# Mutating an antibody Fv against a glutathione-dependent peroxiredoxin

The starting design is an antibody Fv modelled against a glutathione-dependent peroxiredoxin from Roseobacteraceae, where it spans a helix end and the neighbouring loops and strands.

Target: MAIEVGERLPEGTLLRRADGRNEEVPTRDLFANRRVVLFGVPGAFTGTCSTAHVPSYMRVMAPLAARGVDEVVCVSVNDPWVMQAWGESTGATMAGITLLADPSGDWVEALGQSFTYAPSGFYGRCRRFSALVEDGVVRIWHEELGAGVCEATAGEAMLAAMA

Starting design: VH: QVQLVQSGAEVKKPGSSVKVSCKASGYTFTDYLISWVRQAPGQGLEYLGYIGPYDGFTNYNEKFKGRVTITADKSTSTAYMELSSLRSEDTAVYYCARRLIGSLKYDDFDVWGQGTMVTVSS VL: DVVMTQSPLSLPVTLGQPASISCRSSQSLYRSLNGNLLNWFQQRPGQSPRRLIYKASNRASGVPDRFSGSGSGTDFTLKISRVEAEDVGVYYCMQSKQYPFTFGQGTKLEIK

Here is the predicted structure of the unmutated complex.
Amino acid sequence: MAIEVGERLPEGTLLRRADGRNEEVPTRDLFANRRVVLFGVPGAFTGTCSTAHVPSYMRVMAPLAARGVDEVVCVSVNDPWVMQAWGESTGATMAGITLLADPSGDWVEALGQSFTYAPSGFYGRCRRFSALVEDGVVRIWHEELGAGVCEATAGEAMLAAMA
Amino acid sequence: QVQLVQSGAEVKKPGSSVKVSCKASGYTFTDYLISWVRQAPGQGLEYLGYIGPYDGFTNYNEKFKGRVTITADKSTSTAYMELSSLRSEDTAVYYCARRLIGSLKYDDFDVWGQGTMVTVSS
Amino acid sequence: DVVMTQSPLSLPVTLGQPASISCRSSQSLYRSLNGNLLNWFQQRPGQSPRRLIYKASNRASGVPDRFSGSGSGTDFTLKISRVEAEDVGVYYCMQSKQYPFTFGQGTKLEIK
């Protein structure tokens, strides 16, 4: 069941690597009283995620910050070690993108974004989406029309939709 | 040579409004947020809110909601703060300060204006 | 709103001696992705505030190394290793973890 503009994001806990350990990131701490751009991807190290989606947000970090976006967050159904390595490999971490793991897929499922596509080995993965979230409430929501497409969810599309 | 230069001191009556200007120079105006902070005589600092000059997005301290309006003019690189329904307790020096936000850097208030004294007296 | 409490409020110090200022917050200033979002400002007499420390322990550009910041969570300290005459003024901590940003009451540093 898809999230609609005006709805509050479900509560959950995401993970990241910090100081040699897994650190819990409650979504309440992430979204409360803040303006956050959130995008979800099917998997770290996959083609479109690595060559199009993440780089598109890297390109728009400065203009998003100028619009009062407190943080740009990428979520994926991966473990936090994979997310850390991917952030380093793409340069996303150096660019200031926060990469968070939902290893169980529970939060992604609560968003209504869980999908399975066996030919790619994707089981309970996150559909490609992007959102502007203000104090936990969705203000912009973009999804792609087809697999392997990164247009409506790209960083430039988010920047254009923010007026 | 980054500078924020504010308008001059003002004396106002209770119930009126004041509009303070903050002109930026030496950097790209639309790349930074402009925040406003005040300081009552003999007291500490109090945050009012900010504007992102790129698109005009504002965030206000709830204490001042309904009385404060922050605007920006990109063509003159100038931000404005207007406070309405003035009371004697609004007597303060009003400062603008710039911020760069984003997950890499928290350059909170690295440059301040010189301050604008606003005196509210009957 | 996050309440910031400084101590002492008045700090007379002998020239050349160390000074220490405490700042406590009503809630943790730690963000898992950003560290401790606590700033220190100096306001010399008749001047605008000047940033000294950001993220609890990082010295701002142009700030002498006799200034240092420490602490985490709810308890933070600004130290001046050797007070100089130019250090006279009021020192403020400020949290930037959540809006609205809030300041401590200020600590007035004076030379005895």
């Amino acid at each position: 069941m898809a999230i609609e503009v005006g709805e509050r994001l479900p509560e959950g806990t995401l993970l990241r690597r910090a100081d040699g350990r897994n650190e819990e990131v409650p979504t309440r701490d992430l979204f409360a009283n803040r303006r956050v751009v959130l995008f979800g991807v099917p998997g770290a190290f996959t083609g479109t995620c690595s060559t199009a989606h993440v780089p598109s947000y890297m390109r728009v970090m400065a203009p998003l910050a100028a619009r009062g976006v407190d943080e740009v967050v990428c979520v994926s159904v991966n473990d936090p070690w994979v997310m850390q390595a991917w952030g380093e490999s793409t340069g996303a971490t150096m660019a200031g993108i926060t990469l968070l793991a939902d290893p169980s897929g529970d939060w992604v499922e609560a968003l209504g974004q869980s999908f399975t596509y066996a030919p790619s080995g994707f089981y309970g993965r996150c559909r490609r989406f992007s959102a502007l979230v203000e104090d936990g409430v969705v203000r912009i929501w973009h999804e792609e029309l087809g697999a392997g497409v990164c247009e409506a969810t790209a960083g430039e599309a988010m920047l254009a939709a923010m007026a | 040579q980054v500078q924020l230069v504010q308008s001059g001191a003002e004396v106002k009556k209770p119930g009126s409004s004041v509009k303070v200007s903050c002109k930026a120079s030496g950097y790209t105006f639309t790349d930074y947020l402009i925040s406003w902070v005040r300081q009552a005589p003999g007291q500490g600092l109090e945050y009012l809110g900010y504007i992102g000059p790129y698109d005009g997005f504002t965030n206000y301290n709830e204490k001042f909601k309904g009385r404060v309006t922050i605007t920006a003019d990109k063509s003159t690189s100038t931000a404005y703060m207007e406070l309405s329904s003035l009371r004697s307790e609004d007597t303060a020096v009003y400062y603008c300060a710039r911020r760069l936000i984003g997950s890499l850097k928290y350059d909170d208030f690295d440059v301040w204006g010189q301050g604008t004294m606003v005196t509210v007296s009957s | 709103d996050v309440v910031m409490t400084q101590s002492p409020l008045s700090l007379p110090v002998t020239l050349g001696q160390p000074a220490s200022i405490s700042c406590r917050s009503s809630q943790s200033l730690y963000r898992s992705l950003n560290g401790n979002l606590l700033n220190w400002f100096q306001q010399r007499p008749g001047q605008s505030p000047r940033r000294l420390i950001y993220k609890a322990s990082n010295r701002a550009s142009g700030v002498p190394d006799r200034f240092s910041g420490s602490g985490s969570g709810t308890d933070f300290t600004l130290k001046i290793s050797r007070v100089e005459a130019e250090d006279v003024g009021v020192y403020y901590c400020m949290q930037s973890k959540q809006y609205p940003f809030t300041f401590g009451q200020g600590t007035k540093l004076e030379i005895k």

Numbering is sequential along each chain, with no antibody scheme. In VH, Tyr54 and Asp55 lie against target Arg67, Phe57 meets target Arg35, and CDR-H3 covers target Ala65, Gly68, Ala95 and Gly96. In VL, Tyr30, Arg31 and Tyr99 supply hydrogen bonds, while Leu33 rests on target Arg16 and Thr98.

All structures and binding effects here are computed, and only experiments could confirm them. Each mutant is made from and compared with the incumbent, the best design so far.

## VH p.Tyr54Glu

Glutamate replaces the CDR-H2 tyrosine lying against target Arg67. The mutation is expected to reduce affinity, so the starting design stays. No reliable pose emerges, but the arginine may be better served by a flat ring than by an added negative charge.

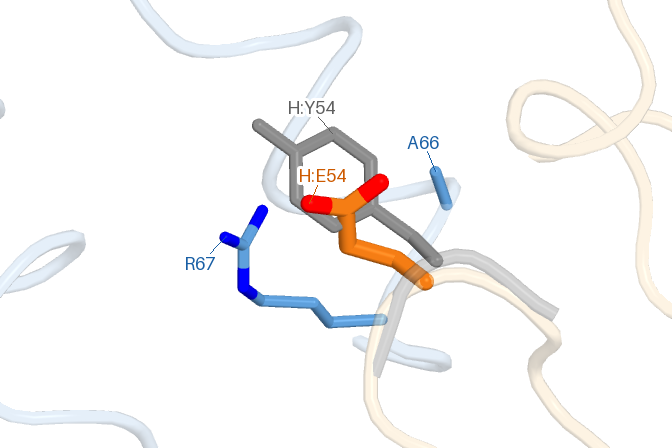
VH p.Tyr54Glu laid onto the incumbent's pose, with the old side chain gray, the new one orange, and target Ala66 and Arg67 blue. Dashes in these pictures mark polar contacts in a single prediction; a bond that most other predictions lack is treated as absent in the text.

## VH p.Tyr50His

Tyr50 in CDR-H2 only grazes target Gly68. Histidine here is expected to hurt and is not kept. Its placement is uncertain, and so faint a contact explains little; the larger ring possibly supports the surrounding binder loops.

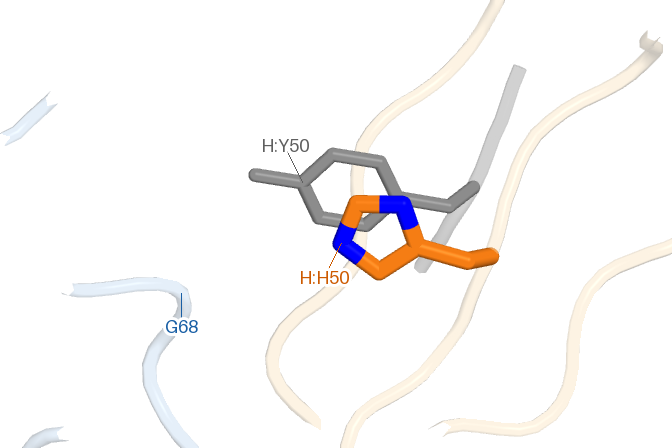
VH p.Tyr50His beside target Gly68.

## VH p.Leu104Thr

This mutant puts threonine where a CDR-H3 leucine covers target Ala95 and Gly96. It is expected to reduce affinity and is set aside. The new contacts are unresolved, though a shorter, more polar side chain probably covers this patch less well.

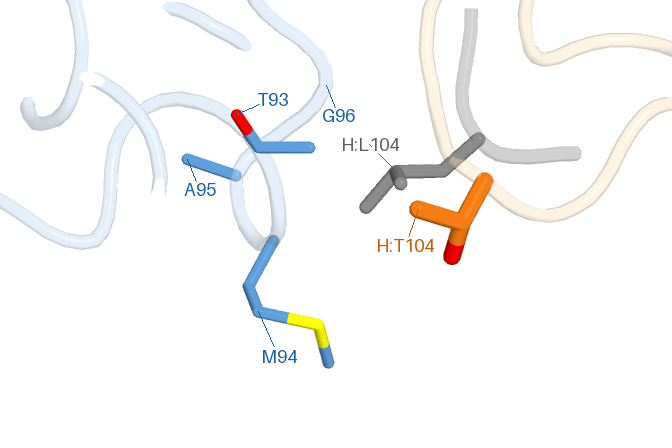
VH p.Leu104Thr with target Thr93, Met94, Ala95 and Gly96.

## VH p.Phe57Leu

Phe57 in CDR-H2 leans on Arg35, in a target strand. Changing it to leucine is expected to hurt, and phenylalanine stays. The mutant has no dependable pose. An aromatic face may suit the arginine's flat guanidinium group in a way that hydrophobic bulk alone cannot.

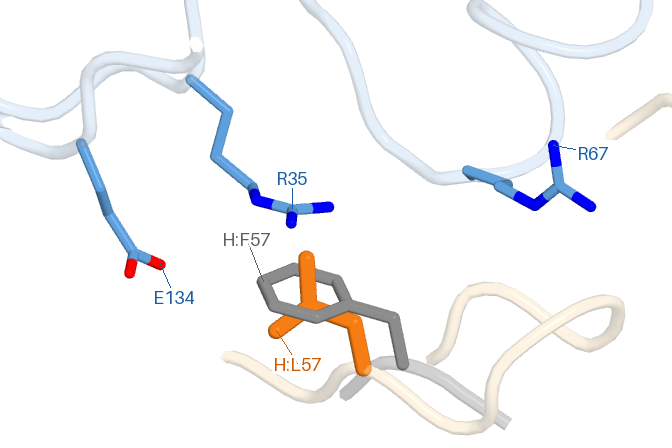
VH p.Phe57Leu with target Arg35, Arg67 and Glu134.

## VH p.Asp55Glu

The CDR-H2 aspartate against target Arg67 grows by a methylene and keeps its charge. This is expected to reduce affinity, leaving the incumbent unchanged. Although the complex cannot be placed with confidence, the result suggests that side-chain length matters here.

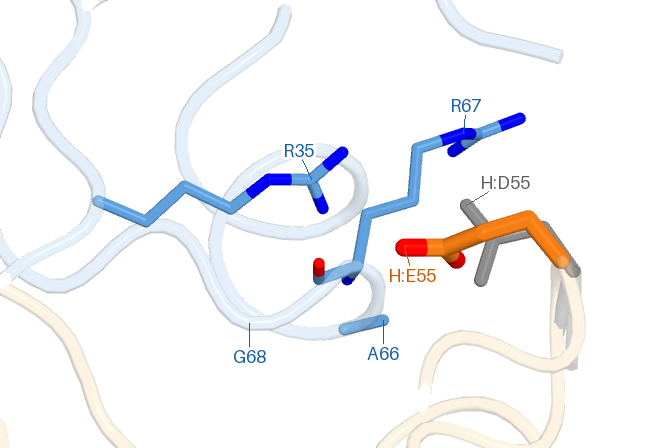
VH p.Asp55Glu overlaid on the incumbent's pose, near target Arg35, Ala66, Arg67 and Gly68.

## VH p.Ile101Thr

Ile101 in CDR-H3 touches target Ala65 and Gly68, where a helix gives way to a loop. Threonine is expected to enhance affinity greatly, and this mutant becomes the incumbent. Thr101 touches the same residues, so the contacts alone do not explain the gain. Helix ends often expose backbone carbonyls, and a smaller branched side chain with a hydroxyl plausibly suits them better than pure hydrocarbon.

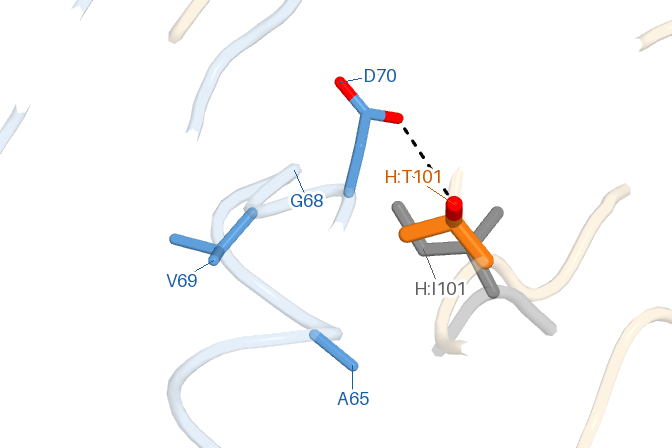
VH p.Ile101Thr with target Ala65, Gly68, Val69 and Asp70.

## VH p.Thr30Asp

With VH Thr101 carried forward, aspartate replaces a CDR-H1 threonine that just brushes target Ala66. The mutation is expected to hurt badly and is dropped. No trustworthy pose results, and the marginal original contact offers no explanation.

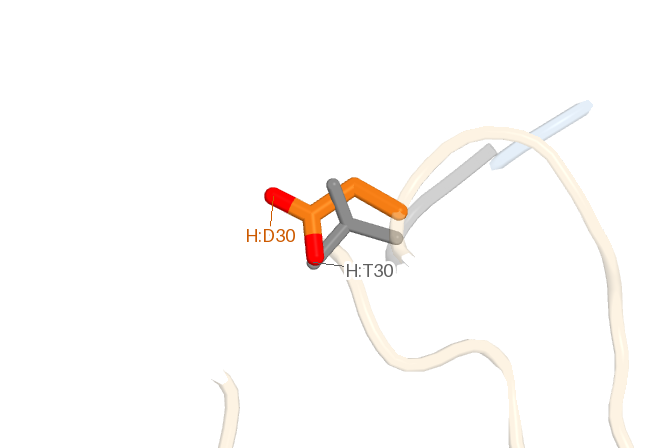
VH p.Thr30Asp, with no target residue close enough to draw.

## VH p.Asp55Tyr

Asp55, next to target Arg67, becomes a large, neutral aromatic. This is expected to reduce affinity sharply, so aspartate remains. The new geometry is uncertain. Taken with the glutamate mutant, the result suggests a site that prefers a side chain both short and acidic.

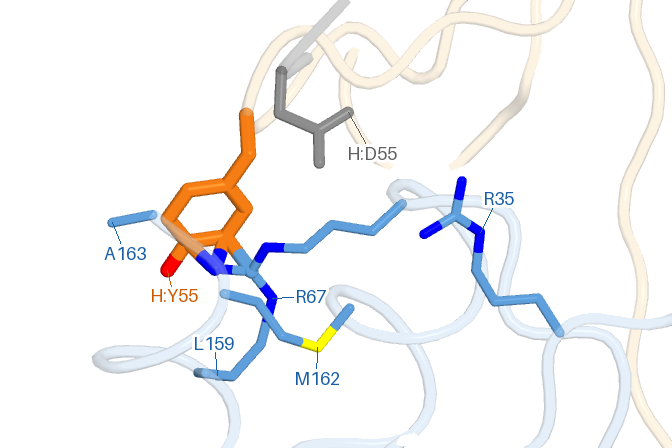
VH p.Asp55Tyr with target Arg35, Arg67, Leu159, Met162 and Ala163.

## VL p.Tyr99Leu

Tyr99 in CDR-L3 sits against target loop residues Asn33 and Asp70, hydrogen-bonding to the former through its backbone and to the latter through its side chain. Leucine is expected to hurt severely and is not adopted. Its contacts cannot be assigned, but losing the hydroxyl that reaches Asp70 is a likely cost.

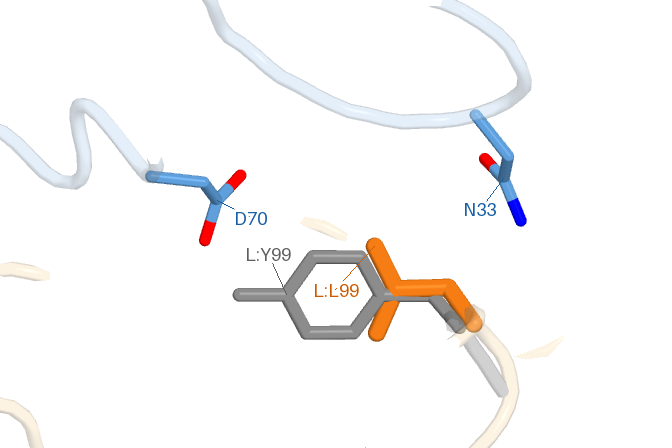
VL p.Tyr99Leu superimposed on the incumbent's pose, with target Asn33 and Asp70.

## VH p.Leu33Ser

Serine takes the place of the CDR-H1 leucine resting on target Gly68. The change is expected to reduce affinity greatly, and the incumbent holds. The model settles on no clear pose. Because glycine has no side chain, the binder presumably has to supply the reach, and serine has little.

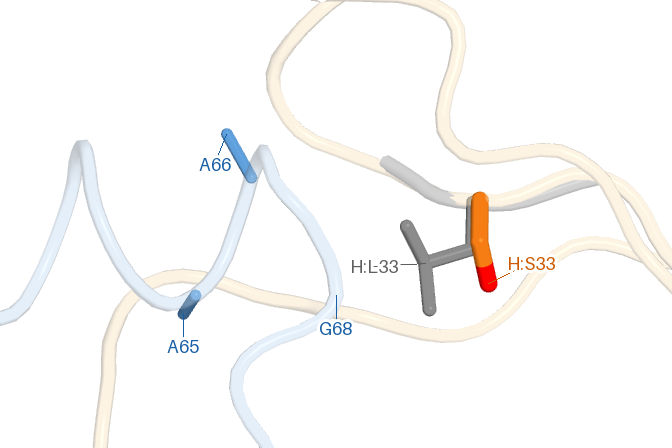
VH p.Leu33Ser laid onto the incumbent's pose, with target Ala65, Ala66 and Gly68.

## VL p.Tyr99Val

Here valine replaces the tyrosine bonded to target Asn33 and Asp70. It is expected to hurt considerably, so tyrosine is retained. The pose is again unreliable. Both aliphatic replacements remove the ring and the hydroxyl together, so either loss could be responsible.

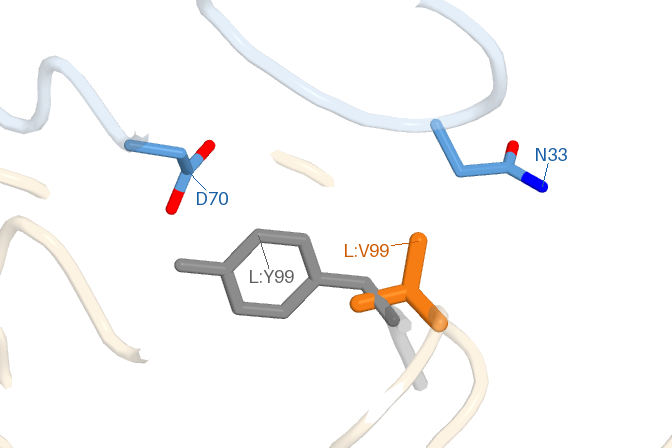
VL p.Tyr99Val beside target Asn33 and Asp70.

## VL p.Arg31Ile

Arg31 in CDR-L1 hydrogen-bonds to the backbone of target Asp29 and lies against target Arg34, despite their like charges. Isoleucine is expected to reduce affinity steeply and is discarded. With no firm pose to inspect, one inference is that arginine's reach and hydrogen bond outweigh the repulsion.

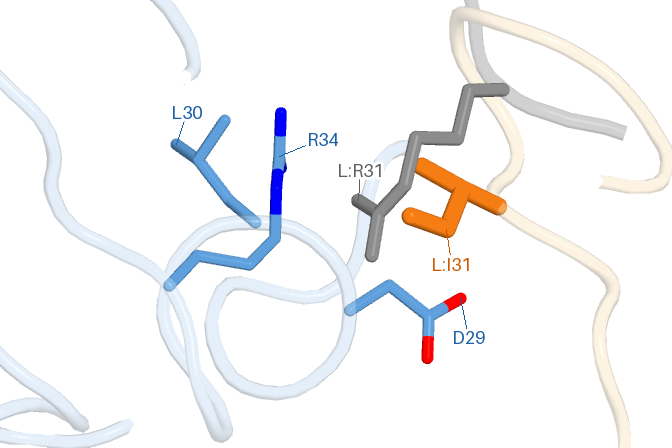
VL p.Arg31Ile with target Asp29, Leu30 and Arg34.

## VH p.Gly52Met

Methionine adds a long side chain where a CDR-H2 glycine scarcely meets target Ala66. This is expected to hurt badly, and glycine stays. The mutant's placement is unclear, but the extra bulk could crowd the target helix or distort the binder loop.

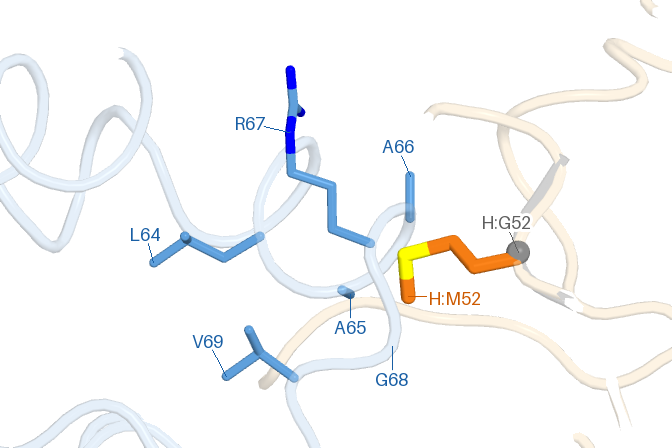
VH p.Gly52Met overlaid on the incumbent's pose, with target Leu64 through Val69.

## VH p.Leu33Val

The leucine on target Gly68 is shortened to valine, keeping the position hydrophobic. The mutation is expected to reduce affinity greatly and is not carried forward. No convincing pose is available. Since valine and serine both fare poorly, leucine's length and shape seem to matter beyond its hydrophobicity.

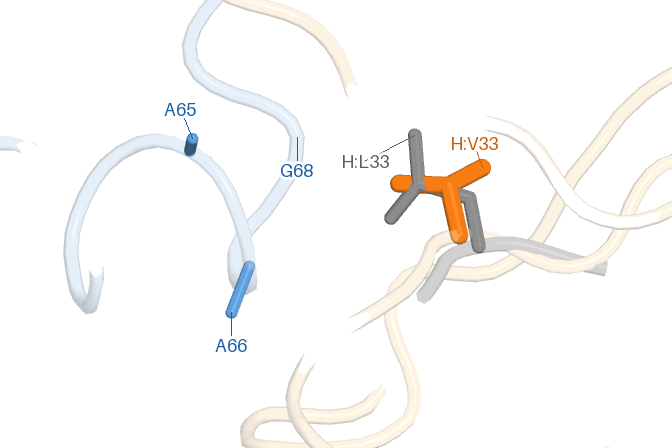
VH p.Leu33Val with target Ala65, Ala66 and Gly68.

## VL p.Leu33Val

In the incumbent, this CDR-L1 leucine touches Thr98 on a target strand. Valine is expected to help, and the mutant takes over as incumbent, retaining VH Thr101. Val33 keeps the Thr98 contact and also meets target Arg16, as leucine does in the starting design. The more compact side chain may let the loop sit more comfortably against the strands.

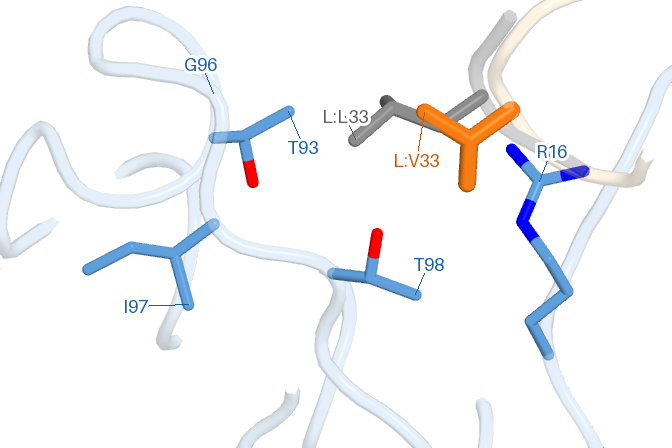
VL p.Leu33Val with target Arg16, Thr93, Gly96, Ile97 and Thr98.

## VL p.Ser96Asp

Ser96 in CDR-L3 has no persistent contact with the target. Aspartate here is expected to enhance affinity, and it joins VH Thr101 and VL Val33 in the incumbent. Asp96 has no lasting target contact either, but VH Leu33 now reaches target Ala66 and Arg67, and VH Tyr50 settles onto target Gly68. The effect is probably indirect, perhaps a shift in how the binder loops sit together.

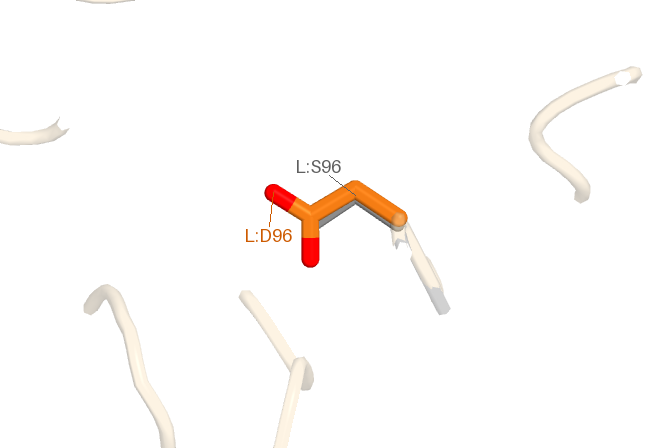
VL p.Ser96Asp, with no target residue near enough to show.

## VH p.Asp31Trp

Tryptophan replaces a CDR-H1 aspartate in glancing contact with target Ala66. It is expected to hurt severely, so the incumbent stands. The new contacts are undetermined; a bulky indole may simply fit poorly beside the helix.

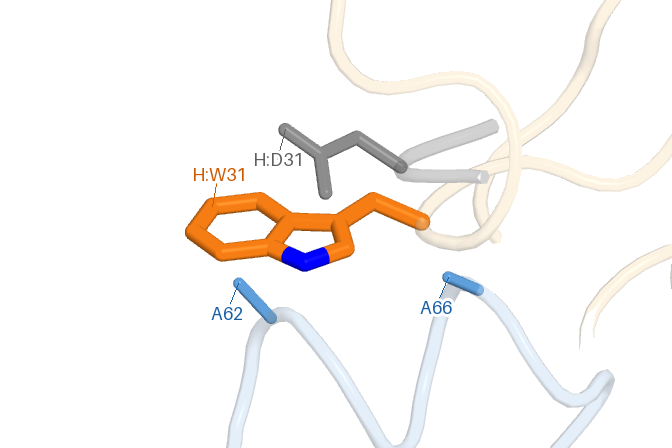
VH p.Asp31Trp superimposed on the incumbent's pose, with target Ala62 and Ala66.

## VH p.Ile101Thr with VL p.Leu33Val/p.Ser96Asp

This combination ranks highest in the series and is expected to enhance affinity greatly over the starting design.

Final design: VH: QVQLVQSGAEVKKPGSSVKVSCKASGYTFTDYLISWVRQAPGQGLEYLGYIGPYDGFTNYNEKFKGRVTITADKSTSTAYMELSSLRSEDTAVYYCARRLTGSLKYDDFDVWGQGTMVTVSS VL: DVVMTQSPLSLPVTLGQPASISCRSSQSLYRSVNGNLLNWFQQRPGQSPRRLIYKASNRASGVPDRFSGSGSGTDFTLKISRVEAEDVGVYYCMQDKQYPFTFGQGTKLEIK

Its interface is predicted with confidence. VH Thr101 hydrogen-bonds to the backbone of target Ala65 and Val69, supporting the idea that this helix end suits a hydroxyl. VH Tyr54 hydrogen-bonds to target Arg67, and VH Gly102 pairs backbone to backbone with target Asp70. VL Val33 now lies against target Val25, Leu30 and Thr98, so its earlier Arg16 contact may be incidental.

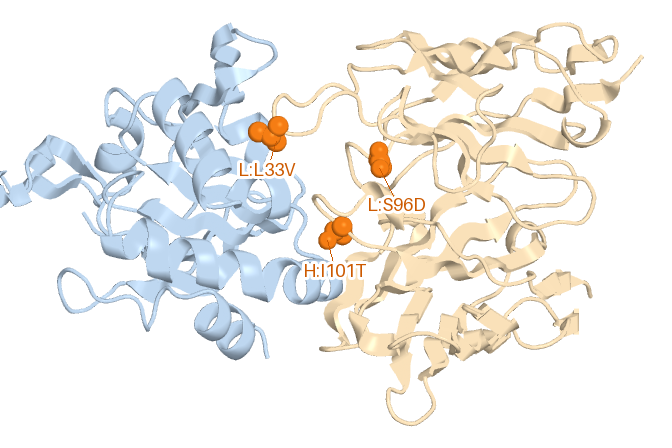
The whole final complex, with the target pale blue, the binder pale orange, and the side chains that differ from the start as orange spheres.

## What this target wants from a binder

Around target Ala65 to Val69, the predictions favor a close fit to the backbone: a small hydroxyl-bearing residue at VH 101, the site of the largest expected gain, with leucine's reach at VH 33, tyrosine at VH 50 and glycine at VH 52. Against target Arg67 and Arg35, they favor aromatic rings at VH 54 and 57 and a short acid at VH 55. Leucine is preferred to threonine at VH 104, although that comparison is made only in the starting design.

In VL, they favor tyrosine at 99 for target Asp70, arginine at 31 for the target Asp29 backbone, compact valine at 33, and aspartate at 96, away from direct contact. The final model also joins VL Tyr30 and Ser32 to target Glu23, VL Asn34 to target Arg34 and Glu71, and VL Lys97 to target Asp29, though no mutant tests these polar contacts.

The predictions argue against trading interface aromatics for smaller residues, shortening VH Leu33, placing aspartate at VH 30, or adding bulk at VH 31, 52 or 55. They also caution against choosing by charge alone, since both placing an acid at VH 54, beside target Arg67, and removing the positive charge at VL 31, beside target Arg34, are expected to reduce affinity.